The binder covers a largely hydrophobic surface on a short-chain dehydrogenase from Gammaproteobacteria, where an open β-strand edge runs between flanking helices. The structures and binding effects are all computed, not measured, and may be mistaken.

Target sequence: MTQPSHTAFITGASSGIGAIYAERLAARGYNLILAARREDRLQALADQLQARYAIQASILKADLSEEHGIAAVEQRLQQDPAIDLFINNAGTAKLAGFLASTPREHQAIHTLNTTALLRLSYAALAAFTPRRRGR

Starting minibinder, 73 residues: DEELEVTVIVFFDTEREENVATFDVPDLGLSFVFRGSADTVAEKLERVIFGGSFEELEEEIVEFDDIDDILDN

Computed backbone of the complex, before any changes:
């Protein structure tokens, strides 16, 4: 007898849209890895979702404005083969290029926060493609 | 000097045997869904994040309401 196991890895999970994703995925039976800067809020959410939805939830304290926080998320994506869904929600970005009202706004796209978005997306793509597991 | 919230969702679609990445900016009502090889998806994400080729990406603008729409489509 095998138990199907899907794990979602969610950054920015302690509040806002990230917490909404965490609850919806727990309701669908996903196990969770919840990452954010606020360890106390993460632990409270993990405890709540485990109690409510009979899933496993773990936390990862990570600050995605810092190199070591980004690296911790990359390493977890590479090292945990159960992960088959990644939600990067810890970032804000200045996406002035979509507003396209002045030439200066094209340069604002190259903010420090966009590096974390792209790096972690590459890490997820690299991890998931060989696994051929997901939705 | 406005910061916009961005969500990127990445998974592998086993039915189509391809990678999927979404790029969502709720405050602008703007969403992209990129599908394909890992290299193709990564290149399109790079383009939207760095803003170099919006005209080439307009065909991939989509509307979706929530994560269930992403996972089910």
């Amino acid at each position: 007898m095998t138990q199907p196991s899907h794990t979602a890895f969610i950054t920015g999970a302690s509040s806002g849209i990230g917490a909404i994703y965490a609850e919806r995925l727990a309701a669908r039976g996903y196990n969770l890895i919840l990452a954010a800067r606020r360890e106390d809020r993460l632990q409270a959410l993990a405890d709540q979702l485990q109690a409510r939805y009979a899933i496993q939830a773990s936390i990862l304290k990570a600050d995605l404005s810092e190199e070591h926080g980004i690296a911790a998320v990359e390493q977890r994506l590479q090292q945990d083969p159960a992960i088959d869904l990644f939600i990067n929600n810890a970032g804000t970005a200045k996406l002035a290029g979509f507003l396209a009202s002045t030439p200066r706004e094209h340069q604002a796209i190259h903010t420090l926060n966009t590096t974390a978005l792209l790096r972690l997306s590459y890490a997820a793509l690299a991890a998931f493609t060989p696994r051929r597991r997901g939705r | 000097d406005e910061e916009l919230e961005v969500t990127v969702i990445v998974f592998f679609d086993t039915e189509r045997e391809e990678n999927v990445a979404t790029f969502d900016v709720p405050d602008l009502g703007l969403s992209f869904v990129f599908r394909g090889s890992a290299d193709t998806v990564a290149e399109k994400l790079e383009r939207v994040i760095f803003g170099g080729s919006f005209e080439e990406l307009e065909e991939e603008i989509v509307e979706f309401d929530d994560i269930d729409d992403i996972l089910d489509n």

The binder's first strand pairs with that edge, making backbone hydrogen bonds to target F86, N88 and A93. Its first helix lies against target L118, Y122 and L125, and its third helix against target Y21, R24 and R28. This is the current lead to begin with, and mutations carry forward only when a design improves on the lead.

The first design changes V to A at position 6 and L to V at position 28. V6, on the first strand, rests on target L117, while L28, in a loop, grazes target F98. The variant is predicted to be about as able to bind as the current lead. A6 only brushes the target strand and V28 still grazes F98, so the L117 contact seems dispensable here.

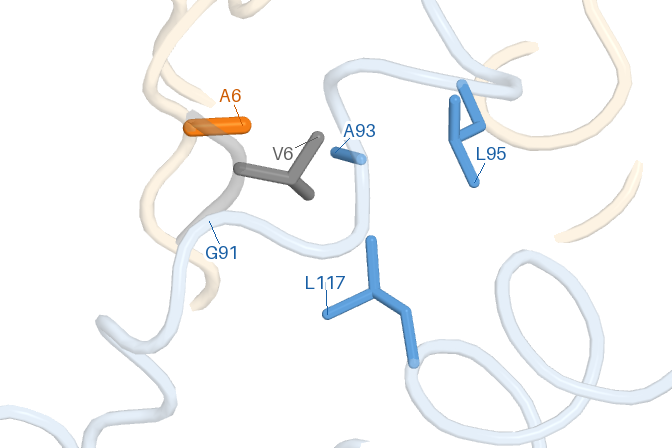
V to A at position 6 near target G91, A93, L95 and L117, with the old side chain gray, the new one orange and target residues blue. Throughout, dashed lines are the polar contacts of just the one model drawn; the text counts only contacts that most of the models share.

Next is F to W at position 50, where the first helix meets target H110 and L118. The computed result is rough parity with the current lead. The tryptophan keeps L118 and trades H110 for target T111, apparently finding room without adding much.

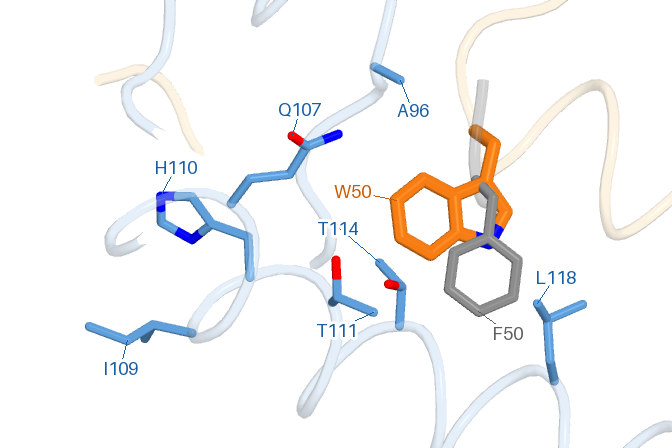
F to W at position 50, with target H110, T111, T114 and L118.

V to Y at position 25 comes with L to D at position 71. V25, on the second strand, touches target L95. L71, on the third helix, lies against target R28, L85 and R135, and its backbone hydrogen-bonds to R135. This mutant is expected to bind less avidly than the current lead. Y25 keeps L95, but D71 has no lasting contact, and binder D66 and D68 lose their salt bridges to target R24 and R28. That points toward position 71, though the mutations are not separated.

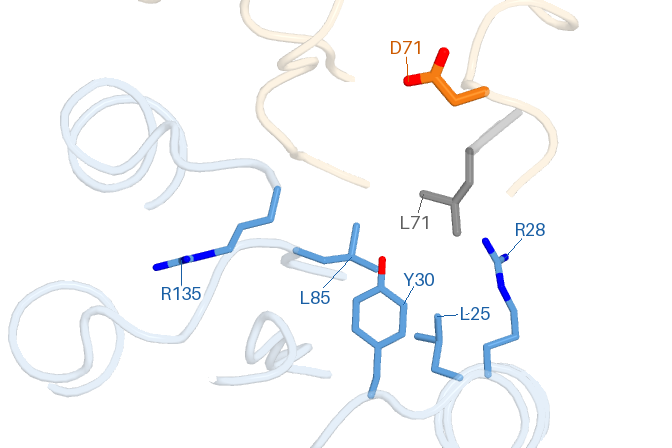
L to D at position 71, with target L25, R28, Y30, L85 and R135.

L to K at position 45 alters a first-helix residue that lightly touches target L118, S121 and L125. There is reason to expect much weaker binding. The binder can no longer be placed reliably, so there are no new contacts to read. The leucine probably sits between the binder's core and the target's nonpolar face, where burying a charge would be costly.

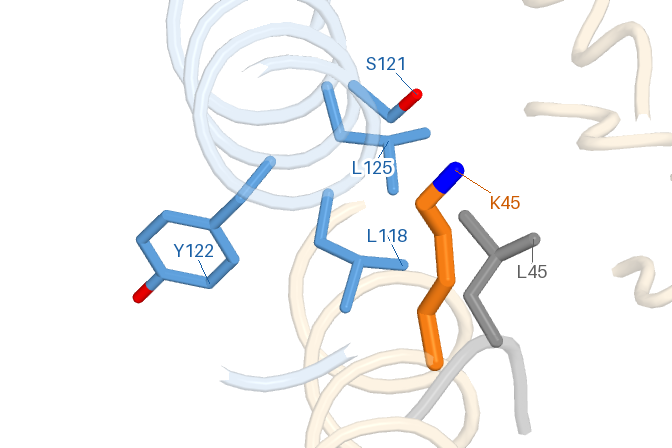
L to K at position 45, with target L118, S121, Y122 and L125.

Another design pairs F to W at position 23 with L to E at position 71. F23, on the second strand, leans on target L95, and L71 sits among target R28, L85 and R135. Predicted binding is far worse than that of the current lead. W23 merely skims target L117, E71 holds nothing steadily, and binder I67 leaves target L25. Both sites lose packing, so either could contribute.

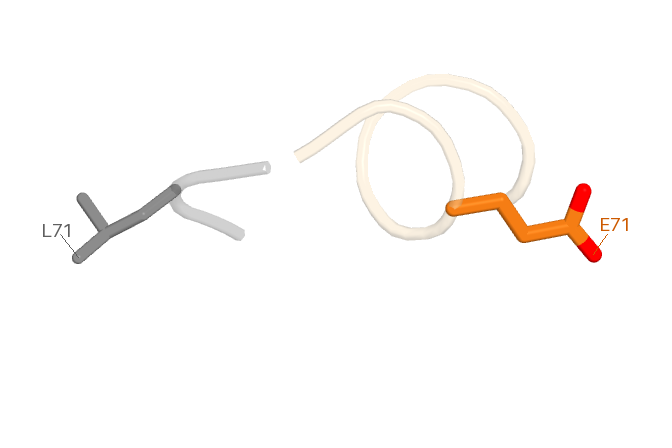
L to E at position 71, with the earlier binder superposed on the new pose.

E to D at position 5 and L to F at position 28 involve peripheral residues: E5, on the first strand, skims target I17, G91 and T92, and L28 grazes target F98. As modelled, the binder is about as able to bind as before. D5 brushes only T92 and F28 finds no stable partner, suggesting that those light contacts matter little.

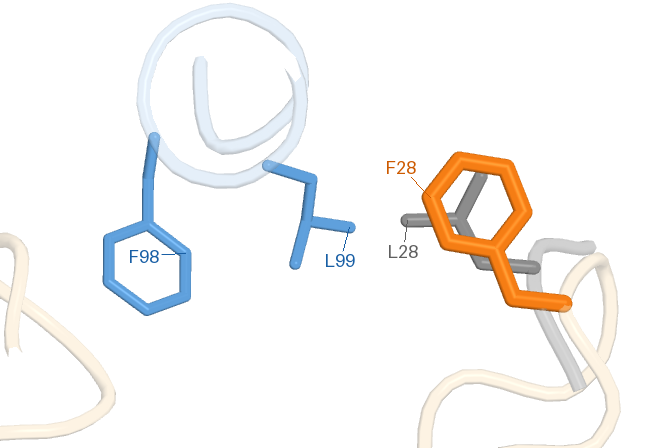
L to F at position 28, with target F98 and L99.

Then come N to V at position 19 and L to M at position 71. N19, on the second strand, touches target L125 and hydrogen-bonds to target T129, while L71 lies by target R28, L85 and R135. The predicted result is a large loss relative to the current lead. No trustworthy pose emerges, so contacts cannot explain it. Valine cannot make asparagine's side-chain hydrogen bond, and methionine is more flexible than leucine and differently shaped; either might matter.

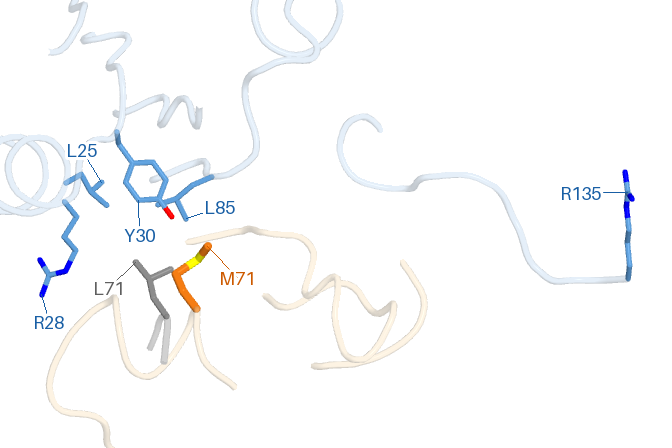
L to M at position 71, with target L25, R28, Y30, L85 and R135.

The same two residues, with the same contacts, now change from N to L at position 19 and from L to Q at position 71. The mutant is expected to bind less avidly than the current lead. L19 lies against target L125, F128 and T129 without the hydrogen bond, and Q71 only grazes target R28 and Y30. The added nonpolar contact at 19 apparently does not make up for what is lost.

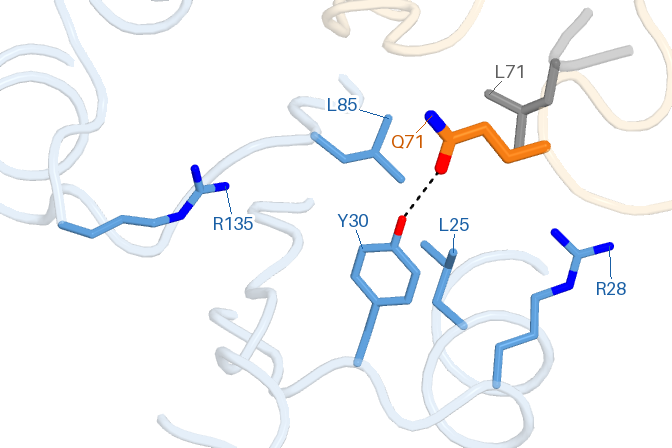
L to Q at position 71, with target L25, R28, Y30, L85 and R135.

L to E at position 71 is then made alone, replacing the side chain that touches target R28, L85 and R135. There is reason to expect weaker binding. E71 makes no persistent contact, and the salt bridge from binder D66 to target R24 goes too. Nearby arginines might seem to invite an acid, but their long aliphatic stems, together with L85, probably form a site that suits leucine's shape and nonpolar surface. The loss is smaller than with W23 added, which suggests that the tryptophan does harm of its own in that pairing.

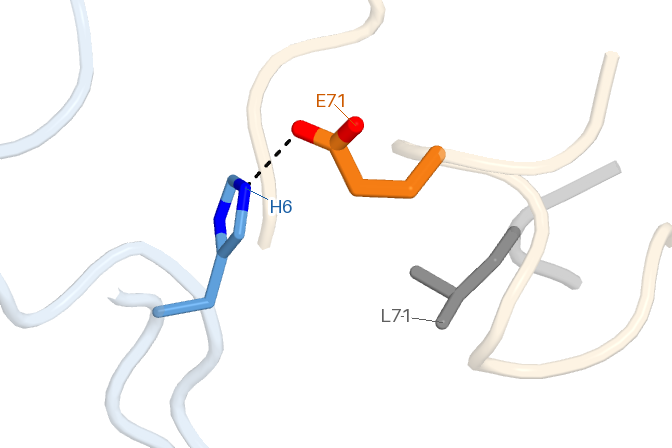
L to E at position 71, with target H6 and the earlier binder superposed on the new pose.

E to D at position 3 shortens a loop residue that touches and hydrogen-bonds to target T92. Computed binding is on par with that of the current lead. D3 keeps the contact but loses the hydrogen bond, which may be worth little where water can compete for it.

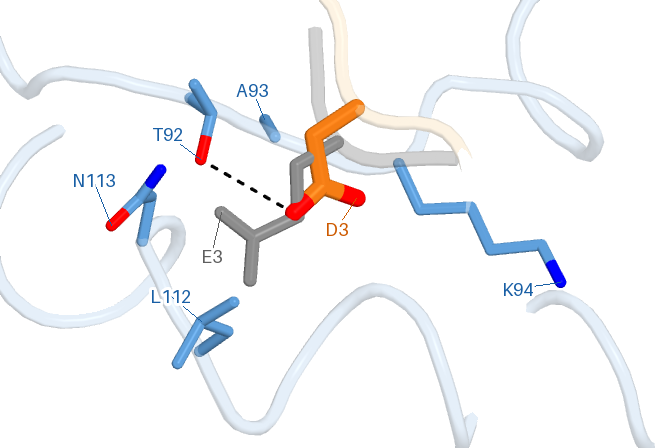
E to D at position 3, with target T92, A93, K94, L112 and N113.

F to M at position 32 removes a third-strand ring that rests on target F98. This is predicted to leave the binder about as able to bind. M32 has no regular target contact, so that aromatic pairing appears to contribute little.

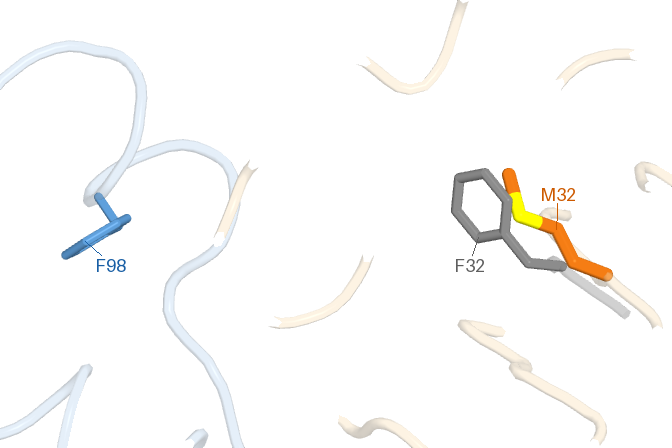
F to M at position 32, with target F98.

V to I at position 10 is combined with T to I at position 22. V10 pairs its backbone with target F86 and points into a pocket of target S121, A124, L125 and F128; T22, on the second strand, has no lasting target contact. The predicted result is a gain, and this becomes the current lead, carrying both mutations. I10 keeps the same partners and I22 stays off the interface. An extra methyl group plausibly fills the pocket better, but isoleucine at 22 could also help the binder's own sheet, and neither is tested alone.

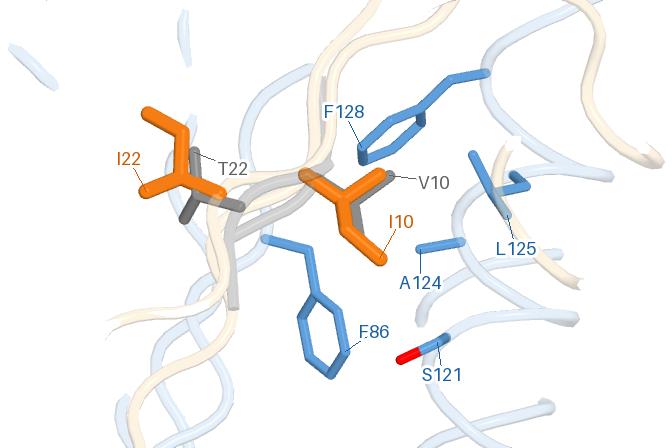
V to I at position 10 and T to I at position 22, with target F86, S121, A124, L125 and F128.

On this background, the first helix takes A to R at position 42 and V to F at position 48. A42 touches target Y122, and V48 skims target L95 and F98. The mutant is expected to bind much as the current lead does. R42 stays on Y122 and F48 settles against F98, but binder E46, I49 and F54 lose contacts with target L118, L117 and F98, respectively. The changes may cancel, and neither mutation is kept.

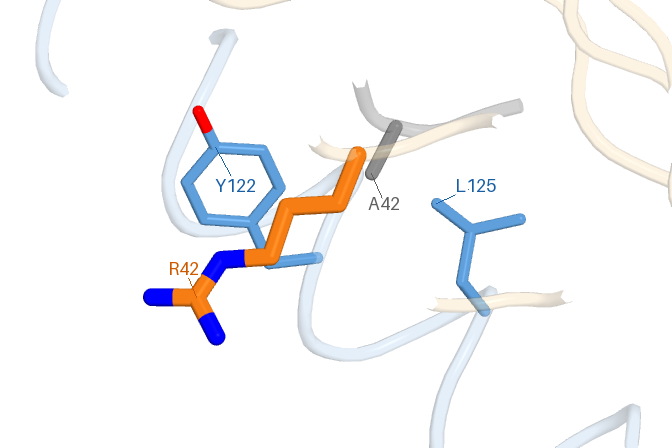
A to R at position 42, with target Y122 and L125.

On the second strand, F to Y at position 23 comes with V to I at position 25. In the current lead, F23 only brushes target L95 and L117, while V25 rests on L95. There is reason to expect stronger binding, and both mutations join the lead. Y23 lies against target I109 and hydrogen-bonds to target T111, I25 just grazes target A93, and binder L28 takes up L95. Tyrosine's hydroxyl may give a loosely held ring a specific partner, although the isoleucine's share is unknown.

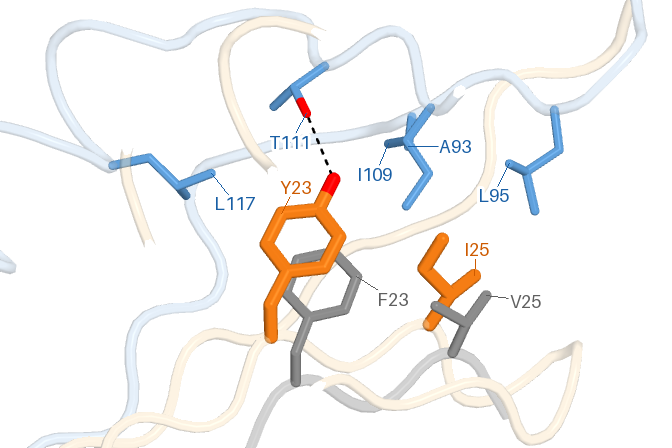
F to Y at position 23 and V to I at position 25, with target A93, L95, I109, T111 and L117.

F to Y at position 11 modifies a first-strand ring lying on target L85. Predicted binding is better than that of the current lead, so this design takes over. Y11 keeps L85 and adds target R135, while binder T14 regains a backbone hydrogen bond to R135. The tyrosine probably suits a site that is part nonpolar and part charged, and may steady the arginine, though no hydrogen bond from its hydroxyl is seen.

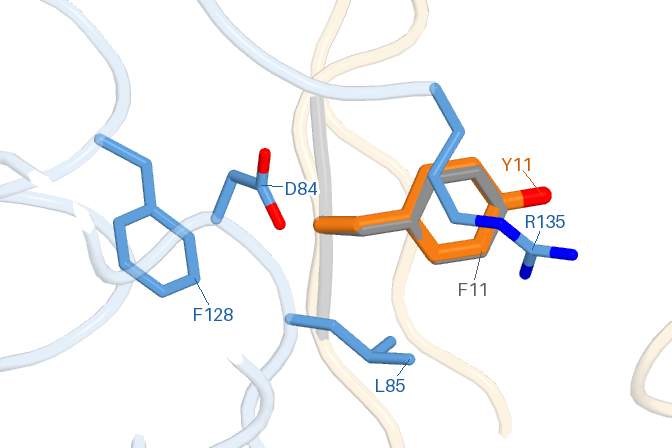
F to Y at position 11, with target D84, L85, F128 and R135.

The same strand next takes T to M at position 7 and D to N at position 13. T7 touches target Y21 and hydrogen-bonds to target N89, while D13 grazes target R135. The variant is predicted to be less able to bind than the current lead. M7 spreads across target I17, Y21, I87 and N89 but loses the hydrogen bond, and the binder's N-terminal contacts rearrange; N13 still grazes R135. A small polar residue may fit position 7 better, though losing the charge at 13 could also count.

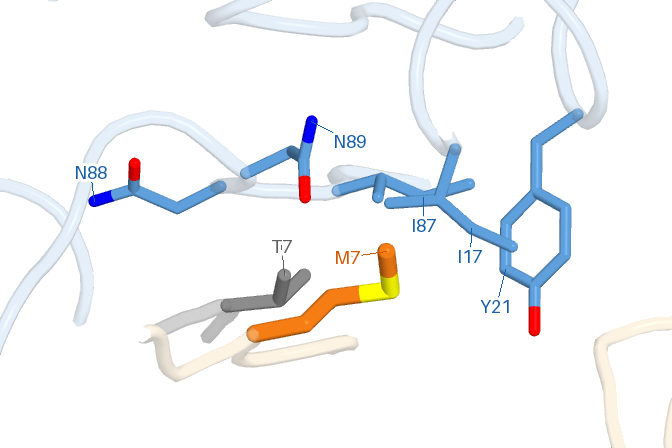
T to M at position 7, with target I17, Y21, I87, N88 and N89.

L to D at position 30 changes a third-strand residue that now lies against target R104. The computed result is a large loss relative to the current lead. D30 forms no stable contact, and binder Y23 loses both target I109 and T111. The leucine likely supports a nonpolar cluster that a short, charged side chain disrupts.

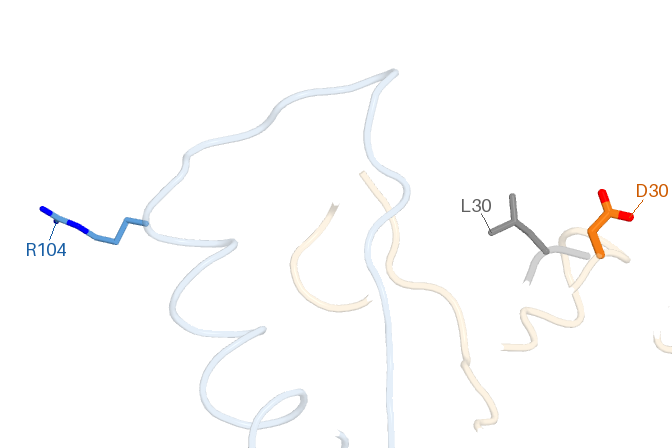
L to D at position 30, with target R104.

The best design overall is therefore the one carrying I10, Y11, I22, Y23 and I25. It is predicted to bind far better than the starting design, with a confidently modelled interface.

Final sequence: DEELEVTVIIYFDTEREENVAIYDIPDLGLSFVFRGSADTVAEKLERVIFGGSFEELEEEIVEFDDIDDILDN

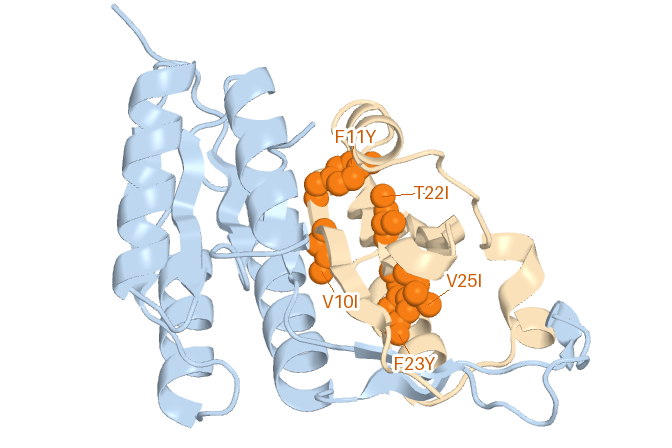
The whole final complex, with the target pale blue, the binder pale orange and side chains that differ from the start as orange spheres.

For this target, the predictions favor a binder strand paired with the open edge through positions 4, 6, 8 and 10, with positions 12 and 14 holding the backbone of target R135. Along that strand they favor a branched hydrophobe at 10, tyrosine at 11, and probably a small hydrogen-bonding residue at 7. On the second strand they favor tyrosine at 23, reaching target I109 and T111, at least alongside isoleucine at 25. Binder positions 3, 5, 6, 28, 32, 42, 48 and 50 tolerate the substitutions tried without predicted benefit. Leucine is favored at binder positions 30, 45 and 71, and the main thing to avoid is replacing it with a charged side chain, even where a target arginine seems to offer a salt bridge.